Minibinder mutations against a cyanobacterial FHA domain-containing protein

The target was an FHA domain-containing protein from Cyanophyceae, possibly a single domain of it.

Target sequence: MFDPKVLSEYALSHMDVSTESIQTSLNLFQTFKRLYEQNPALLNEILNLATVDKQMPVHPGNFSYVLGLVTDKQALLITNVSEDRSQIFLQPHLNNQIWTFGRDPNQSSLPIRDRRLSRCHAAIRYDSTCGFVLYDLDSTNGTYVNGVRIRQNYILKDGDLIRLGSMNFGFFTGAEFRRVGEPSPDVLRLISEAAVPPTAPMEDESLETPTHVQEPLPPNLEQTLHFMNGPEFPQD

Starting minibinder: PSFLEEAERLLEEAIEGIEDDDSEEIMWMKGFLLFSEVYLLGRRKAEEEGLDEAFIIINAPRALLNYIEAWERRQRRAQ

Here is the predicted structure of the unmutated complex.
């Protein structure tokens, strides 16, 4: 039986670190473990590694993705939807753990040169209770999840397929969240207004909003690792 | 020693510690220990070496995957 408490107790007995540090490590570990169990080919692509028994393609090929990672109530995204399909690490664009997607490079976490995209088309927001929430920012051509146009917000689930304009990507996360009530129309309006340069972020009690985050733009993952950059794990 | 040099050492030690009768549950427990050692090492070295968060985060699962593959090879040999 797999029990997170057993993992934490084992690690604490072997390391001289705080319980808070181990909890952060556990949150990340569970995300990667779930991805390993559900989609090892994608995990290898993200980490540029091969499994012991298979050779997997190391380039993105035809599949675009966004991976949601959660640390200490902070969320981060890894994606390959850039023009050259390079892996990039997206930091939140706004203080309240929001990433924006659209044609406006000055206000978008993932600017995309696509005529079918609105200037500020969609946003993903992290909420520590319900997870990653997708919002349509009153886009001209709509935001679609699994082929269905969303009306307000949508709580993202692992494996969801998202379409914005001509761009399609899969969303993946290993984090488990309890479902909470749907946001009110007022929340959707506030999220849509966040696509305009705001004077201050607004709290939304219907969404149980997370803390504000103003972090630098993510680095390019291509700088990541000579230790781990090999396309294959040593197999003998 | 650099972050990556220390992380490689931690991985090598974890692989050396694999036992023939390690169950999958034990493998995940030891794997989590390795994952945590690498991740927290990166956090500790971040200021000294100028490591960013993405670099620290990605190396822990890379070490874990290498460890899992070594455990799987040991299991095949024990069969």
């Amino acid at each position: 039986m797999f029990d997170p408490k057993v993992l934490s107790e084992y690690a604490l007995s072997h390391m001289d670190v705080s319980t808070e540090s181990i909890q952060t490590s556990l949150n990340l570990f569970q995300t990667f473990k779930r991805l390993y169990e559900q989609n090892p080919a994608l995990l290898n692509e993200i980490l540029n590694l091969a499994t012991v028994d298979k050779q997997m393609p190391v380039h993105p090929g035809n599949f675009s993705y966004v991976l949601g990672l959660v640390t200490d109530k902070q969320a981060l995204l890894i994606t390959n939807v850039s023009e050259d399909r390079s892996q990039i690490f997206l930091q939140p664009h706004l203080n309240n753990q929001i990433w924006t997607f659209g044609r406006d490079p000055n206000q978008s976490s993932l600017p995309i040169r696509d005529r079918r995209l609105s200037r500020c088309h969609a946003a993903i927001r992290y909420d520590s209770t319900c997870g990653f929430v997708l919002y349509d920012l009153d886009s001209t051509n709509g935001t679609y999840v699994n082929g269905v146009r969303i009306r307000q917000n949508y709580i993202l689930k692992d494996g969801d397929l998202i379409r914005l304009g001509s761009m399609n990507f899969g969303f993946f996360t290993g984090a488990e969240f309890r479902r909470v009530g749907e946001p009110s129309p007022d929340v959707l309006r506030l999220i849509s207004e966040a696509a305009v340069p705001p004077t201050a972020p607004m709290e939304d009690e219907s969404l149980e909003t997370p803390t504000h985050v103003q972090e630098p733009l993510p680095p390019n993952l291509e700088q990541t690792l000579h230790f781990m950059n090999g396309p294959e794990f040593p197999q003998d | 020693p650099s972050f990556l040099e220390e992380a490689e050492r931690l991985l090598e030690e974890a692989i050396e510690g694999i036992e023939d009768d390690d169950s999958e549950e034990i493998m995940w427990m030891k794997g989590f220990l390795l994952f945590s050692e690498v991740y927290l090492l990166g956090r500790r070295k971040a200021e000294e070496e100028g490591l960013d968060e993405a670099f620290i985060i990605i190396n822990a699962p890379r070490a874990l995957l290498n460890y899992i593959e070594a455990w799987e090879r040991r299991q095949r040999r024990a069969q």

All structures and binding effects were predicted from modelled interfaces, not measured.

1. In our computational screen, N59V left predicted binding about the same. Binder N59, in helix 3, had no steady target contact. Valine packed against target F227, while binder I57 traded target L28 for L69, with no net benefit. The starting design remained the incumbent.

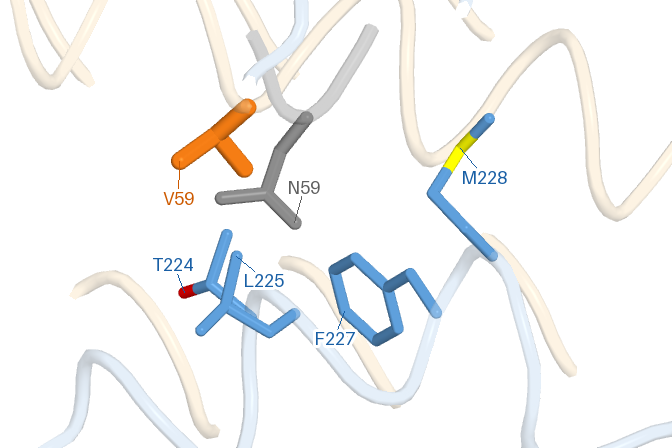
N59V near target T224, L225, F227 and M228, with the old side chain gray, the new one orange and target residues blue. The close-ups each come from a single predicted structure, whose polar contacts are dashed; a bond that most other predictions lack is treated as absent in the text.

2. The predicted binding of F35Y was comparable to the incumbent's. Binder F35, in helix 2, lay against target L28, F29 and F32. Tyrosine kept these contacts and reached target S25, though binder I57 lost target L28. The preserved ring probably explained the tie, and F35 stayed.

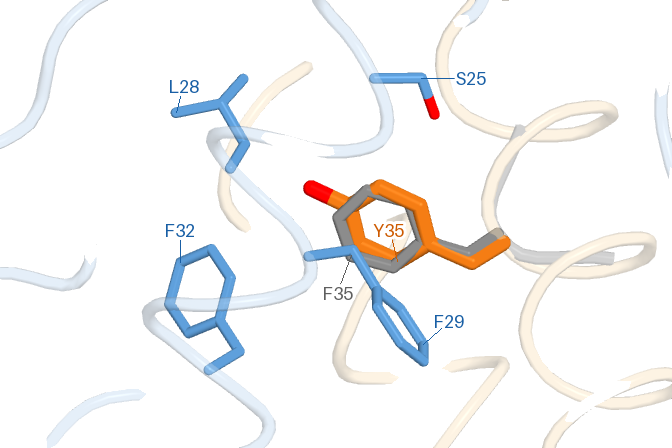
F35Y beside target S25, L28, F29 and F32.

3. The R43K change seemed to do nothing to predicted binding. Binder R43, in helix 2, only grazed target T24 and D72, and lysine grazed just D72. Both offered a positive charge near that aspartate, which may have made them interchangeable. R43 was retained.

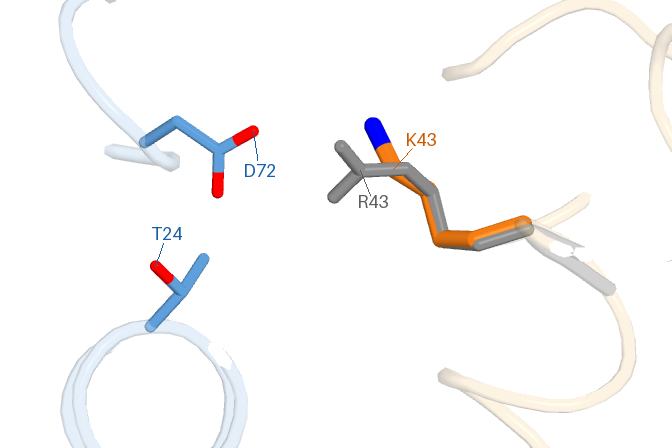
R43K with target T24 and D72.

4. Against the incumbent, Y67D lost heavily on predicted binding. Binder Y67, in helix 3, had no steady target contact, so the contacts did not explain why the mutant could not be placed reliably. Aspartate is a poor helix former, and losing the ring may have unsettled the binder's own packing. It was discarded.

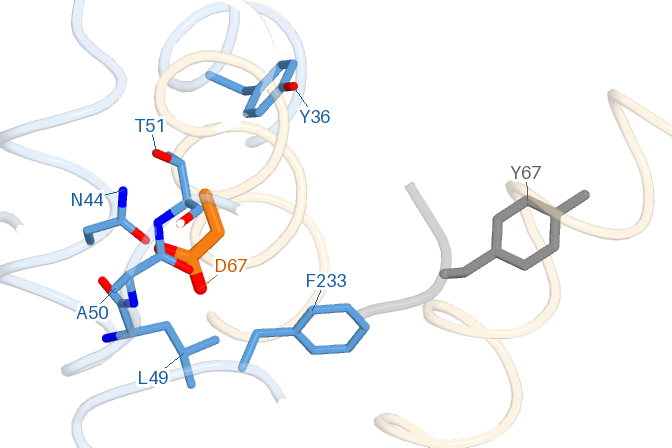
Y67D laid onto the incumbent's pose, near target Y36, N44, L49 and F233.

5. N66S was predicted to leave binding essentially unchanged. Neither asparagine nor serine at this helix 3 position engaged the target steadily. The pose shifted and binder M29 picked up target F2, but the incumbent stood.

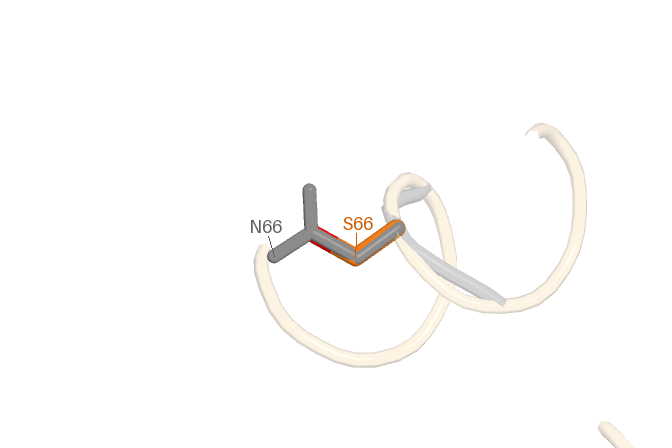
N66S, with the old binder laid onto the new pose and no target residue close enough to draw.

6. R73H gave modelled binding on a par with the incumbent. Neither side chain made a lasting target contact from this spot late in helix 3, so arginine's charge appeared dispensable. The mutation was not kept.

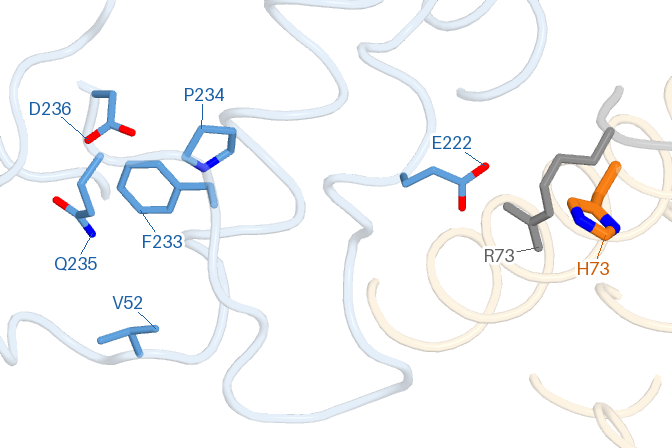
R73H near target V52, E222 and F233 to D236.

7. The N59S change appeared to make no difference to predicted binding. Serine, like asparagine, found no steady partner on the target. Together with the valine mutant, this suggested that binder position 59 tolerated small side chains, polar or not. N59 stayed.

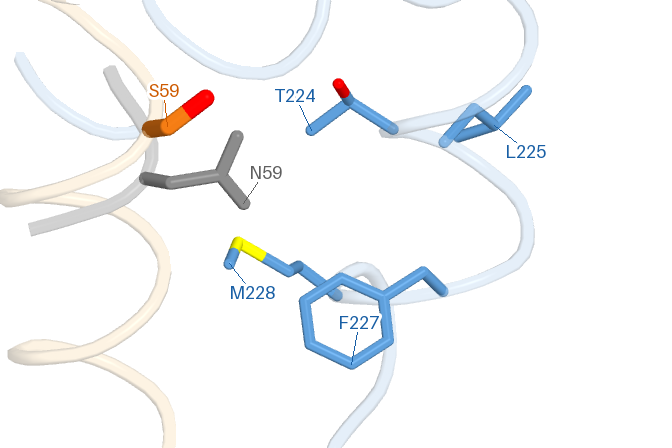
N59S near target T224, L225, F227 and M228.

8. Against the incumbent, E8Q likely tied on predicted binding. It removed a negative charge from binder helix 1, where neither residue held a target contact. Binder I57 lost target L28 at no evident cost. The starting design was still the incumbent.

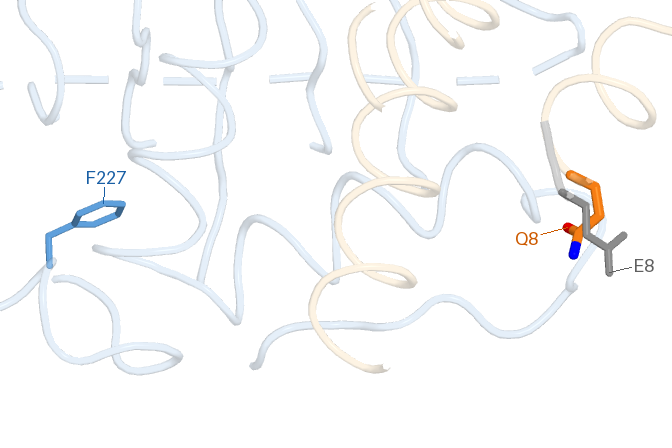
E8Q with target F227.

9. In the screen, E37R was predicted to strengthen binding. Binder E37, in helix 2, had rested against target M15. Arginine kept that contact and hydrogen-bonded to the backbone of target H14, whose carbonyl could accept a bond from arginine but not from charged glutamate. The pose also shifted: binder I58 gained target F89, binder W28 lost target F2, and binder E72 lost its hydrogen bond to target Y36. The gain therefore could not be pinned on the new bond alone. This mutant became the incumbent.

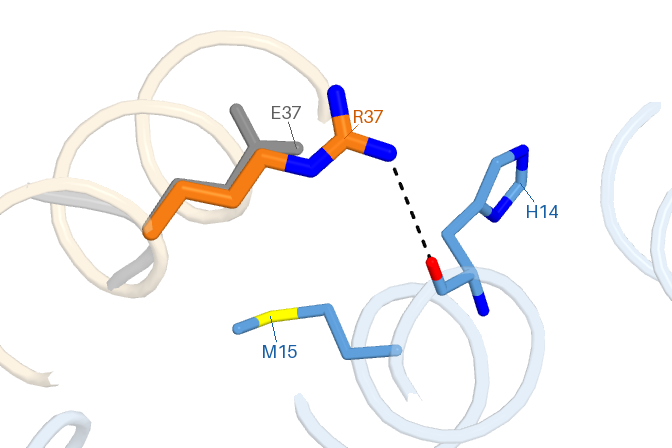
E37R beside target H14 and M15, with the old binder laid onto the new pose.

10. Modelled binding for K30R fell far below the incumbent's. Binder K30, in helix 2, only brushed target Y10, yet the arginine mutant had no dependable pose. The charge was conserved, and so slight a contact did not account for the loss. K30 was retained.

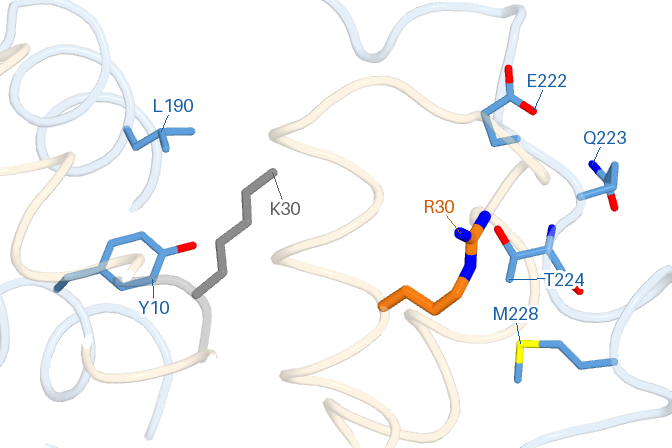
K30R laid onto the incumbent's pose, near target Y10, L190, E222, Q223, T224 and M228.

11. The R62F change seemed neutral for predicted binding. Binder R62, in helix 3, packed against target L47 and hydrogen-bonded to the backbones of target L47 and A50. Phenylalanine kept only the packing, and in the shifted pose binder R43 left target K73. Either the hydrogen bonds added little or the hydrophobic ring made up for them. R62 stayed.

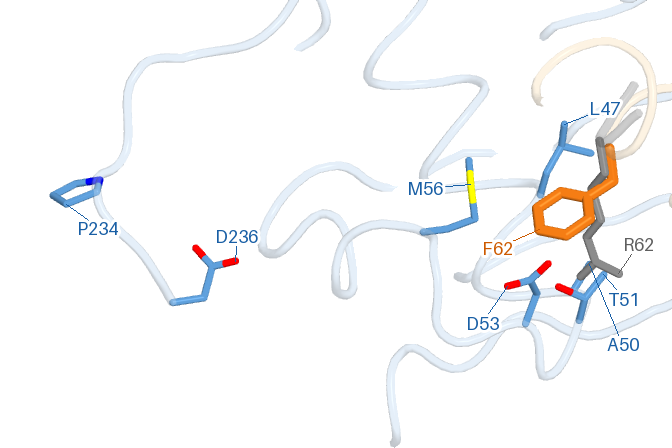
R62F near target L47, A50, T51 and D53.

12. Against the incumbent, P61R lost badly on predicted binding. Binder P61, in helix 3, sat against target F32 and L47, whereas the arginine mutant yielded no trustworthy pose. Forcing a charge onto this nonpolar surface probably carried a steep desolvation cost. It was dropped.

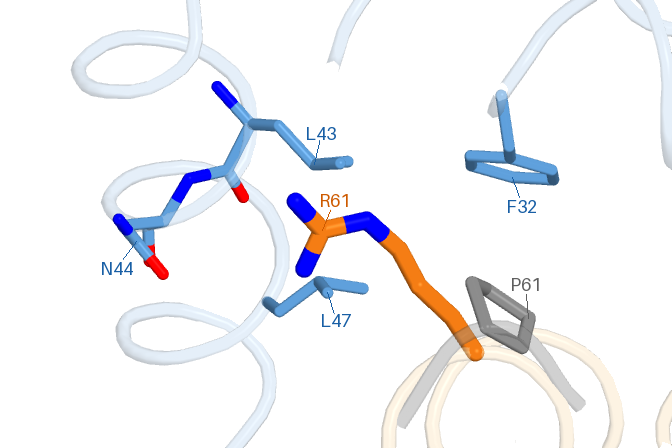
P61R laid onto the incumbent's pose, near target F32, L43, N44 and L47.

13. F35W was predicted to weaken binding sharply. Binder F35 had fitted against target L28, F29 and F32, but with tryptophan the binder could not be positioned with confidence. Since tyrosine had been tolerated, the site seemed to accept a single ring but not the broader indole. F35 was kept.

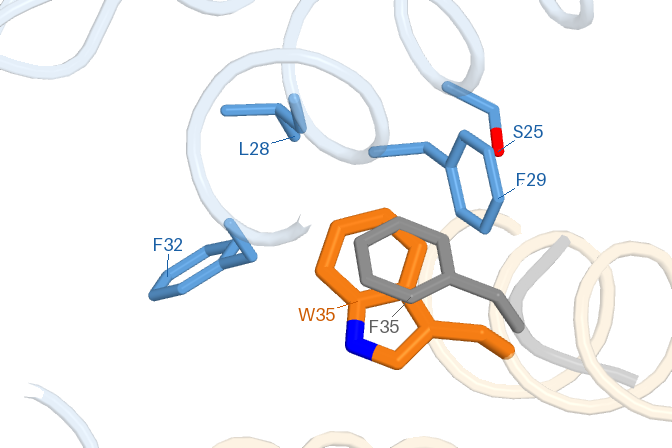
F35W laid onto the incumbent's pose, beside target S25, L28, F29 and F32.

14. P61W improved predicted binding relative to the incumbent. Tryptophan kept proline's contacts with target F32 and L47, extended to target T31, L35, I46, L67 and L69, and hydrogen-bonded to the backbone of target L28. It apparently filled a hydrophobic pocket that proline left largely empty, which suggested that arginine's problem had been charge rather than size. As the pose shifted, target F32 gained binder W28 and lost binder F35 and I57. Binder F35 reached target S25, binder I57 left target T71, and binder E24 came near the like-charged target E37. The mutant, carrying E37R and P61W, became the incumbent.

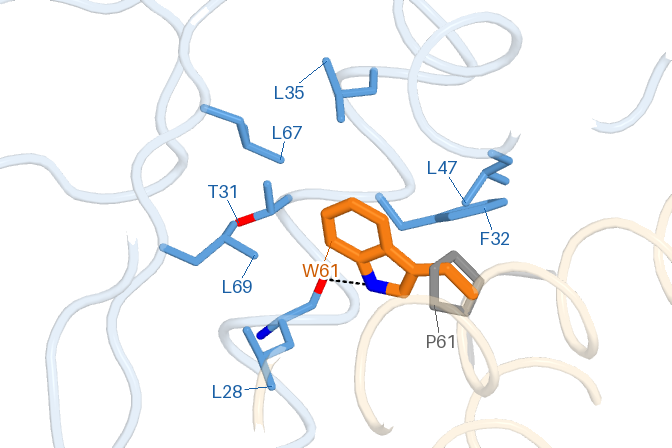
P61W among target L28, T31, F32, L35, L47, L67 and L69.

15. The R37K change seemed to leave predicted binding where it was. Binder R37 no longer bonded to target H14 in the incumbent and simply lay against target M15, as lysine did. The pose shifted, separating binder E24 from target E37 without clear benefit. The tie hinted that the earlier gain came from replacing the acid with a long basic side chain, more than from a particular hydrogen bond. R37 stayed.

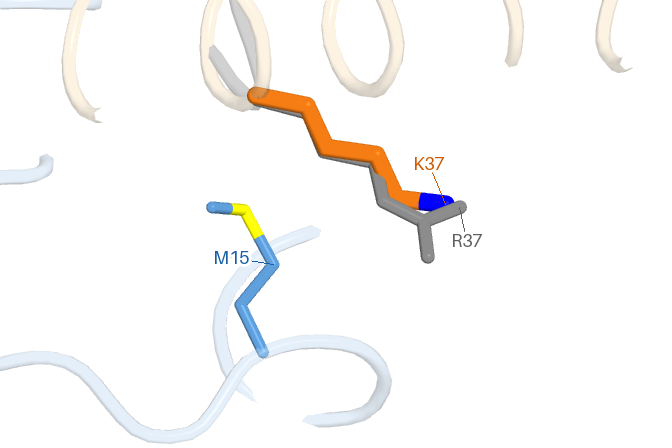
R37K beside target M15.

The best design carried E37R and P61W. It had a confidently modelled interface and was predicted to bind far better than the start.

Final minibinder: PSFLEEAERLLEEAIEGIEDDDSEEIMWMKGFLLFSRVYLLGRRKAEEEGLDEAFIIINAWRALLNYIEAWERRQRRAQ

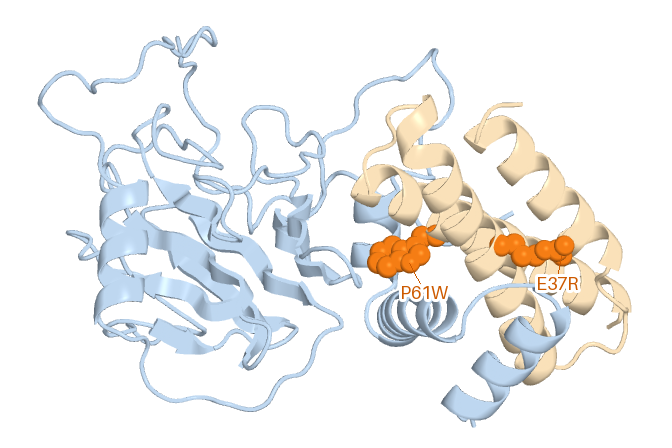
The final complex, with the target pale blue, the binder pale orange and the side chains that differ from the start as orange spheres.

Overall, the predictions favored a largely hydrophobic face built from binder helices 2 and 3. In helix 2, W28, M29, F32, L33, F35, Y39 and L40 covered a target surface including L7, Y10, M15, L28 and F29, while S36 hydrogen-bonded to target S25. In helix 3, I57, I58, L64, L65 and I68 met target L28, F29, F32, Y36 and L47. Of these, only F35 was mutated, so the others' roles rested on contacts alone.

The clearest preferences were for tryptophan at binder position 61, in the pocket lined by target F32, L35, I46, L47, L67 and L69, and for a long basic residue at 37, beside target M15. Position 35 suited phenylalanine or tyrosine. The substitutions tried at 8, 43, 59, 62, 66 and 73 mattered little. The predictions argued against arginine at 61 and tryptophan at 35, and also against K30R and Y67D, even though those last two positions had little or no target contact.